# Editing a nanobody against an SCP2 domain-containing protein

The target is an SCP2 domain-containing protein from Bacillota, possibly just one domain of it. Its site is largely helical, with aromatic and aliphatic side chains alongside positively charged ones.

Target sequence: MTKESIPSAENFFQEYWKDAKTKEDGLAEELCGTLQFDFRPSEDGVFVIRVENGKLLPLERTAVPNPTMSIRVGFPDFYKVKIGEEKFWKLLLFRKVKISGDKSFTKNFAAAGIN

Starting nanobody: QVQLQESGGGLVQAGGSLRLSCAASERTRGIVVVGWFRQGPGKEREFAAAINLRDGTLYYADSVKGRFTISRDNDKNTVYLQMNSLKPDDTAVYYCAAVVKIPGVSNIFGRYKMYWGQGTQVTVSS

Folding the sequences together gives this model.
Amino acid sequence: MTKESIPSAENFFQEYWKDAKTKEDGLAEELCGTLQFDFRPSEDGVFVIRVENGKLLPLERTAVPNPTMSIRVGFPDFYKVKIGEEKFWKLLLFRKVKISGDKSFTKNFAAAGIN
Amino acid sequence: QVQLQESGGGLVQAGGSLRLSCAASERTRGIVVVGWFRQGPGKEREFAAAINLRDGTLYYADSVKGRFTISRDNDKNTVYLQMNSLKPDDTAVYYCAAVVKIPGVSNIFGRYKMYWGQGTQVTVSS
């Protein structure tokens, strides 16, 4: 039986960023930093959400040397967590995700719907 | 903050058995899962077994299925790893780990933290 398919990482992040951009006015005016989603070595690659002075910059595809926070994981696992079909704690337990940098940084994006 | 204390390691002959214990500190509310990991000489730390404390679901690495049994003592805040039919390849430092849900954190990536014990040596001789 065919289950619903996982979208491409590109399509997911374009919509994710667009939605966040419509809500950027809720971000702190002095917020600066980079949130990196790293799906390498797969072809899904890297997505970086950059904020400068509370404004989201265009979505970037190039890894940054010292991101404020970086999440390394496979995109299918990431997506399943986002839609509630997988538990994030399982990814931690089975060492399928690595988080580096400021692990609390994403809380600054709650107003923009980035969780 | 969660503190984990392992015990029960030692030297045993191939084919023998050991039982490891992992006792958690009194501030254990919020523990979601407790697991055992092991690190052999020159190897990376690898998953062995885990128990979901909320629903009782058990997880085992393929290399230990049928030989290791994870369980808990509801009254003592303790998780056990019964290791049977031990092989020299099971020689490792065994680490207890706990995944704890941090109250008041809504962000998926910061909601959980993983804590480790200090490890206990298990040596299986031929």

The binder initially meets target Phe88, Trp89, Leu93, Phe94 and other residues through its framework and its three binding loops, CDR1 to CDR3. Numbering is sequential along each chain and follows no antibody scheme. All structures and outcomes here are computed predictions, untested by experiment.

## Gly110Glu

A colleague thinks the Gly110Glu variant binds more poorly than the starting design. Do the predictions agree?

Result: No, it is predicted to bind more strongly, and it becomes the running best. Gly110 in CDR3 only grazes target Lys103, whereas glutamate rests against Lys103 and Ser104. Binder Asn107 also gains a hydrogen bond to the target's Lys103 backbone, while binder Ile108 leaves target Val81. An acidic side chain plausibly suits this lysine-bearing stretch.

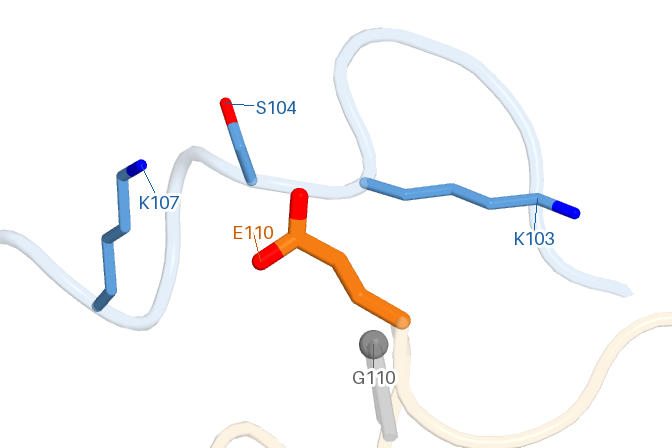
Gly110Glu is shown with the old residue gray, the new one orange, and target Lys103, Ser104 and Lys107 blue. Here and below, any dashes link polar atoms that lie close in one sampled model; only those that persist from model to model count as bonds in the text.

## Phe109Pro

Is this binder improved by Phe109Pro?

Result: It appears so; predicted binding strengthens, and the edit is carried forward. Phe109 in CDR3 touches target Met69, Ile71, Phe88, Ile99 and Thr106, of which proline keeps only Met69 and Ile99. The contacts do not explain the gain, though proline may stiffen the loop in a useful shape.

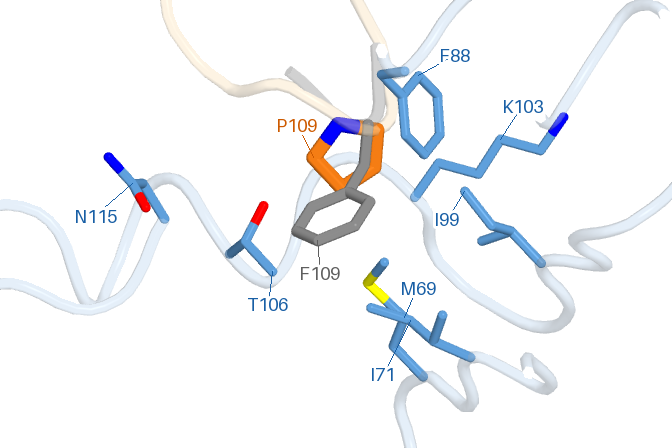
Phe109Pro is shown with target Met69, Ile71, Phe88, Ile99 and Thr106.

## Ile108Met

Which direction does binding move with Ile108Met?

Result: Sharply downward, in the prediction. Ile108 in CDR3 lies against target Phe88, but the methionine variant cannot be placed reliably, so its contacts are unknown. Both residues are hydrophobic, which suggests that isoleucine's branched, less flexible shape matters.

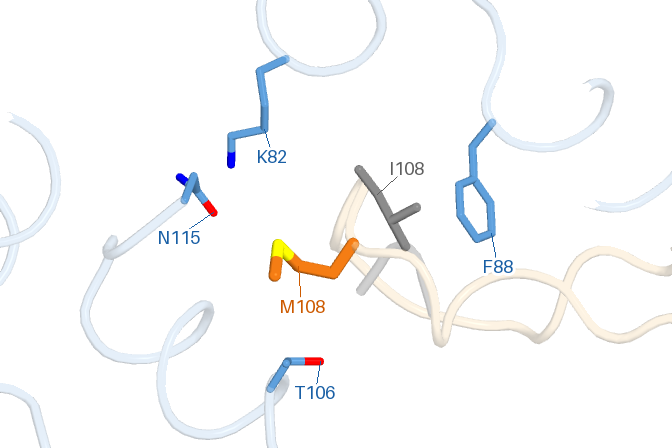
Ile108Met appears with target Lys82, Phe88, Thr106 and Asn115.

## Tyr112Arg

Is it true, as a colleague thinks, that the Tyr112Arg variant binds more poorly than the running best?

Result: Yes, its computed binding is far weaker. Tyr112 in CDR3 nestles against target Phe88, Trp89 and Leu92. With arginine, no dependable arrangement of the complex emerges. A flexible, charged side chain is probably a poor substitute for a ring on this nonpolar patch.

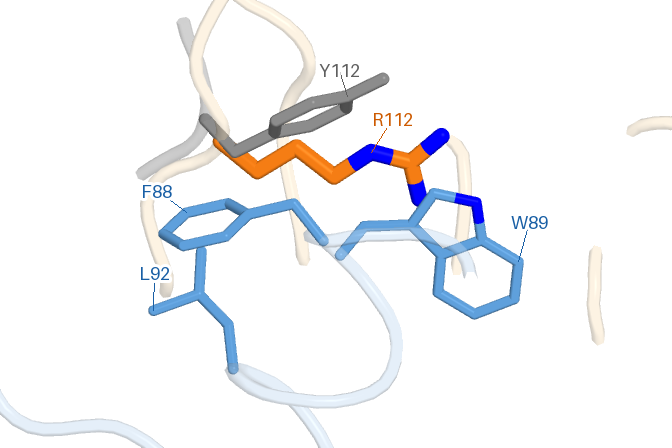
Tyr112Arg is overlaid on the earlier design's pose, with target Phe88, Trp89 and Leu92.

## Tyr59Leu

Does Tyr59Leu improve the binder?

Result: It appears not; modelled binding worsens. Either residue at this CDR2 position touches target Phe94, but the variant loses two framework contacts with target Arg95: packing by Phe37 and a backbone hydrogen bond from Arg45. Tyrosine's ring may seat the binder so that the framework can reach Arg95.

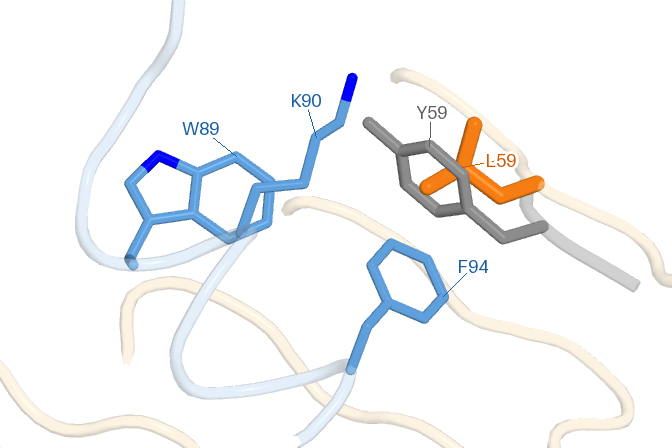
Tyr59Leu is drawn with target Trp89, Lys90 and Phe94.

## Tyr112Gln

Which way does Tyr112Gln move binding?

Result: Far downward, as computed. Glutamine replaces the ring that meets target Phe88, Trp89 and Leu92, and the binder's placement becomes uncertain. Since neutral glutamine and charged arginine both fare badly, loss of the aromatic surface is a likelier cause than charge alone.

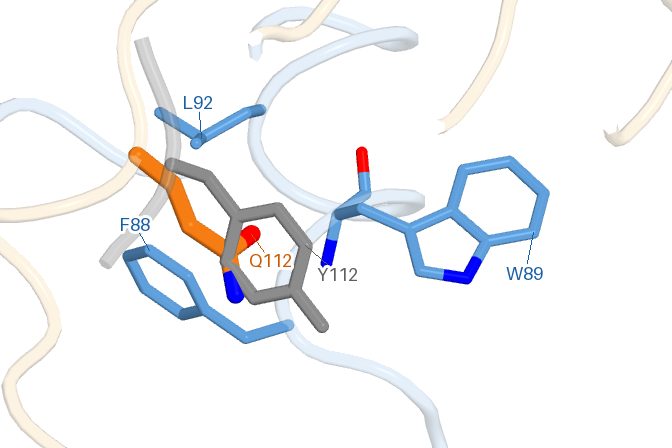
Tyr112Gln is shown with target Phe88, Trp89 and Leu92.

## Asn107Ser

A colleague expects the Asn107Ser variant to bind more poorly than the running best. Would you agree?

Result: Yes, weaker binding is predicted. Asn107 in CDR3 hydrogen-bonds to the target's Thr106 and Lys103 backbone, and leans on its Lys107. Serine keeps the Thr106 bond and the Lys107 contact but loses the backbone bond, perhaps because it is too short. A salt bridge present in the running best, between binder Glu110 and target Lys107, also disappears.

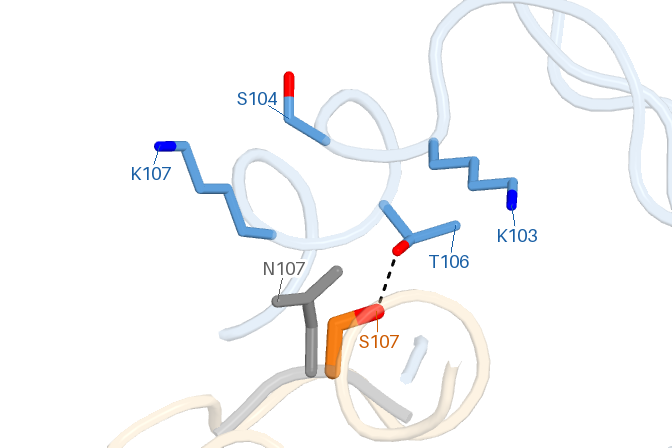
Asn107Ser appears with target Lys103, Ser104, Thr106 and Lys107.

## Met114Leu

Is the binder improved by Met114Leu?

Result: It appears not; predicted binding is about the same, and methionine stays. Met114 in CDR3 touches target Leu93, and leucine reaches Leu92 as well. Meanwhile binder Phe37, Tyr59 and Tyr112 lose contact with target Arg95, Phe94 and Leu92, respectively. The gain and losses may roughly cancel.

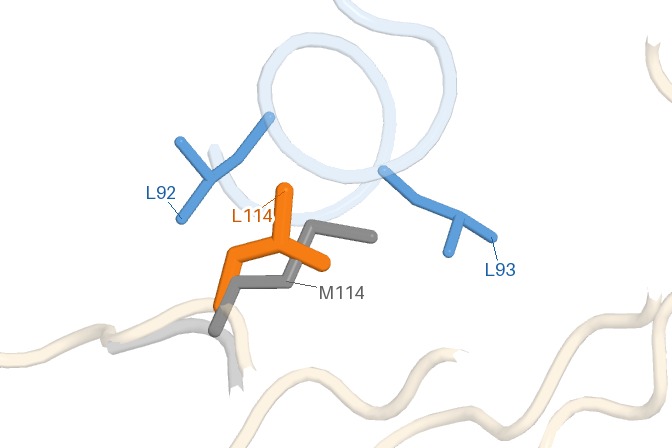
Met114Leu is drawn with target Leu92 and Leu93.

## Asn107Asp

In which direction does Asn107Asp shift binding?

Result: Steeply downward, by prediction. Asparagine's hydrogen bonds to target Lys103 and Thr106 vanish, and aspartate finds no lasting contact. Binder Ile108 leaves target Phe88, binder Pro109 trades target Met69 for Phe88, and binder Tyr59 gains target Trp89. Aspartate matches asparagine in size but lacks its hydrogen-bond donor, which the target backbone probably needs as a partner.

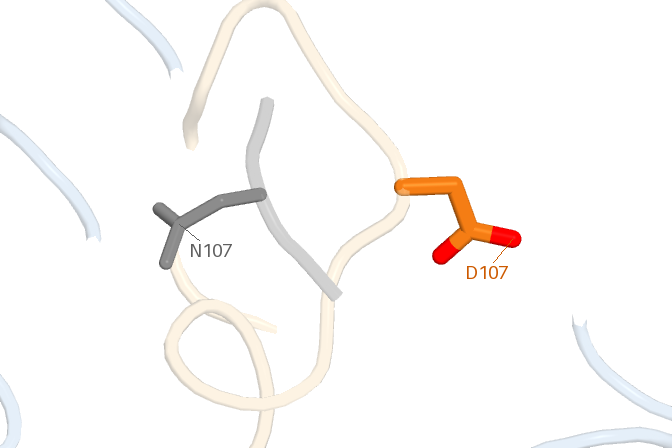
Asn107Asp is shown with the old binder laid onto the new pose and no target residue near enough to draw.

## Asn107Tyr

Does the Asn107Tyr variant bind more poorly than the running best, as a colleague suspects?

Result: Yes, it is expected to bind much more poorly. Tyrosine touches target Thr106 but makes neither of asparagine's hydrogen bonds and loses target Lys107. All three replacements lack the bond to the target's Lys103 backbone, suggesting that this position calls for a small amide.

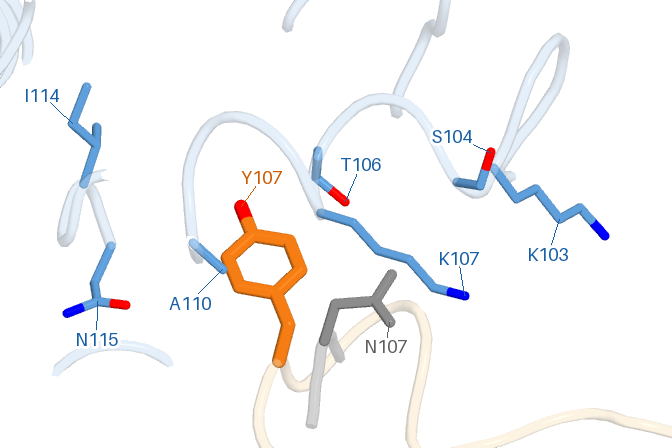
Asn107Tyr appears with target residues including Lys103, Ser104, Thr106 and Lys107.

## Val33Pro

Does Val33Pro make a better binder?

Result: It appears so; computed binding strengthens, and this variant becomes the running best. Valine and proline at this CDR1 position both touch target Trp89 and Leu93. The gains lie elsewhere, as binder Val99 reaches target Leu92 and binder Trp116 meets target Arg95. Proline's compact ring may let the surfaces settle closer together.

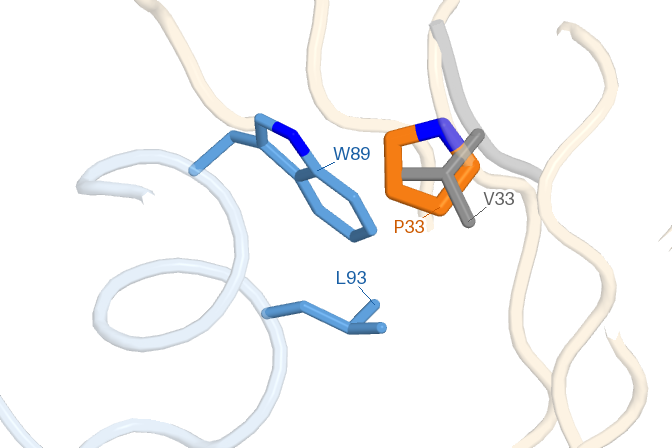
Val33Pro is shown with target Trp89 and Leu93.

## Met114Glu

Where does binding go with Met114Glu?

Result: Far downward, as modelled. Methionine rests on target Leu93, while the glutamate variant has no trustworthy placement. Given that leucine is tolerated here, the likely cost is putting a charge against a hydrophobic surface.

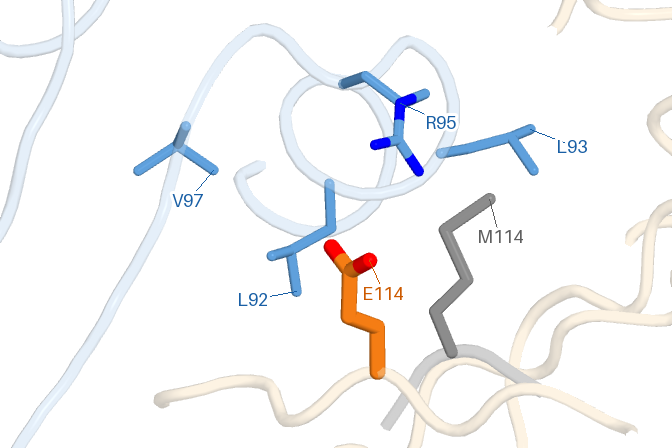
Met114Glu is drawn with target Leu92, Leu93, Arg95 and Val97.

## Val99Gln

A colleague believes Val99Gln weakens binding relative to the running best. Is that so?

Result: Yes, the predicted loss is large. Val99 in CDR3 fits against target Trp89, Leu92 and Leu93. The variant's position is too uncertain for contacts to be read, but a longer, polar side chain probably suits this nonpolar cluster poorly.

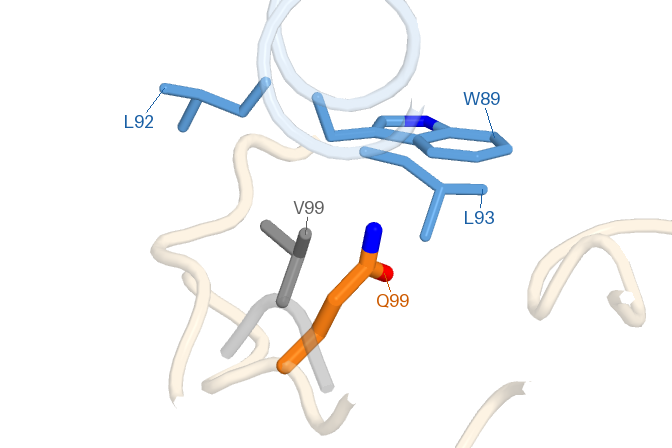
Val99Gln is overlaid on the earlier design's pose, with target Trp89, Leu92 and Leu93.

## Tyr112Arg alongside Pro33

Is the binder improved by Tyr112Arg now that it carries Pro33?

Result: It appears not; predicted binding again worsens greatly. Tyrosine still lies on target Phe88, Trp89 and Leu92 in the running best, and arginine again leaves the complex without a reliable arrangement. The CDR1 edit does not seem to ease the need for this ring.

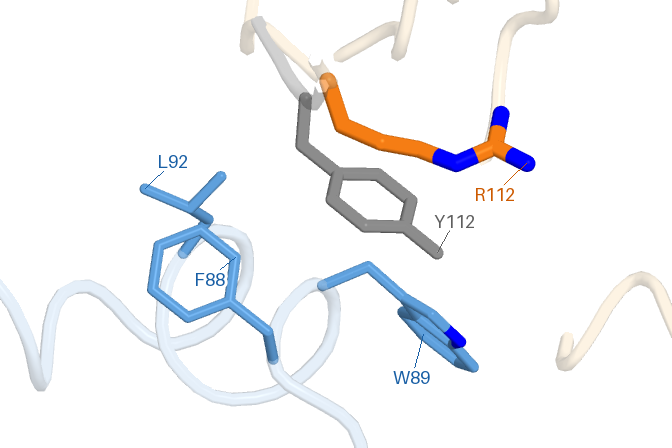
Tyr112Arg is superimposed on the earlier design's pose, beside target Phe88, Trp89 and Leu92.

## Pro33Ile

Which direction does binding move with Pro33Ile?

Result: Sharply downward, as predicted. Isoleucine keeps proline's contacts with target Trp89 and Leu93, but binder Asn52 loses target Trp89 and binder Val99 loses target Leu92. Being larger than proline or valine, isoleucine may hold these binder residues away from the target.

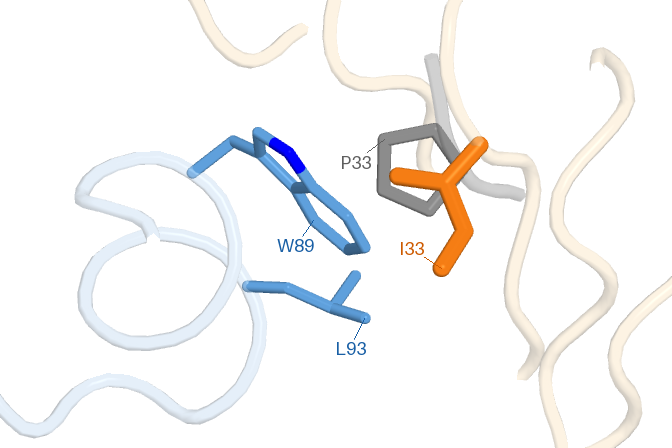
Pro33Ile appears with target Trp89 and Leu93.

## The design with Gly110Glu, Phe109Pro and Val33Pro

The best design overall carries these three edits. It is predicted to bind far better than the start, with moderate confidence in the modelled interface.

Final nanobody: QVQLQESGGGLVQAGGSLRLSCAASERTRGIVPVGWFRQGPGKEREFAAAINLRDGTLYYADSVKGRFTISRDNDKNTVYLQMNSLKPDDTAVYYCAAVVKIPGVSNIPERYKMYWGQGTQVTVSS

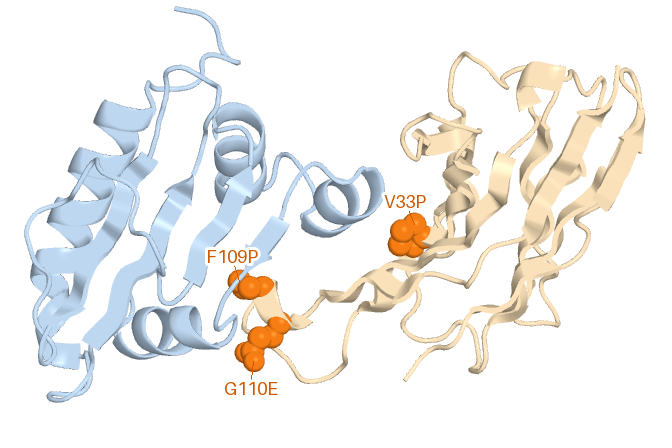
The whole final complex shows the target in pale blue and the binder in pale orange, with the Val33Pro, Phe109Pro and Gly110Glu side chains as orange spheres.

## What this target wants from a binder

The predictions favor close-fitting, largely nonpolar cover for target Phe88, Trp89, Leu92 and Leu93. On the binder, that means an aromatic ring at 112, branched isoleucine at 108, valine at 99, methionine or leucine at 114, and compact proline at 33. Binder Tyr59 is preferred to leucine against target Phe94, with the framework engaging target Arg95.

Along target Lys103 to Lys107, they favor polar partners: the amide of binder Asn107 for hydrogen bonds, and binder Glu110 beside the lysines. At binder position 109, proline against target Met69 and Ile99 outdoes phenylalanine despite touching less.

The predictions argue against charged or polar replacements at binder positions 99, 112 and 114, and against serine, aspartate or tyrosine at 107. Even hydrophobic swaps need care, since methionine at 108 and isoleucine at 33 both carry large predicted costs.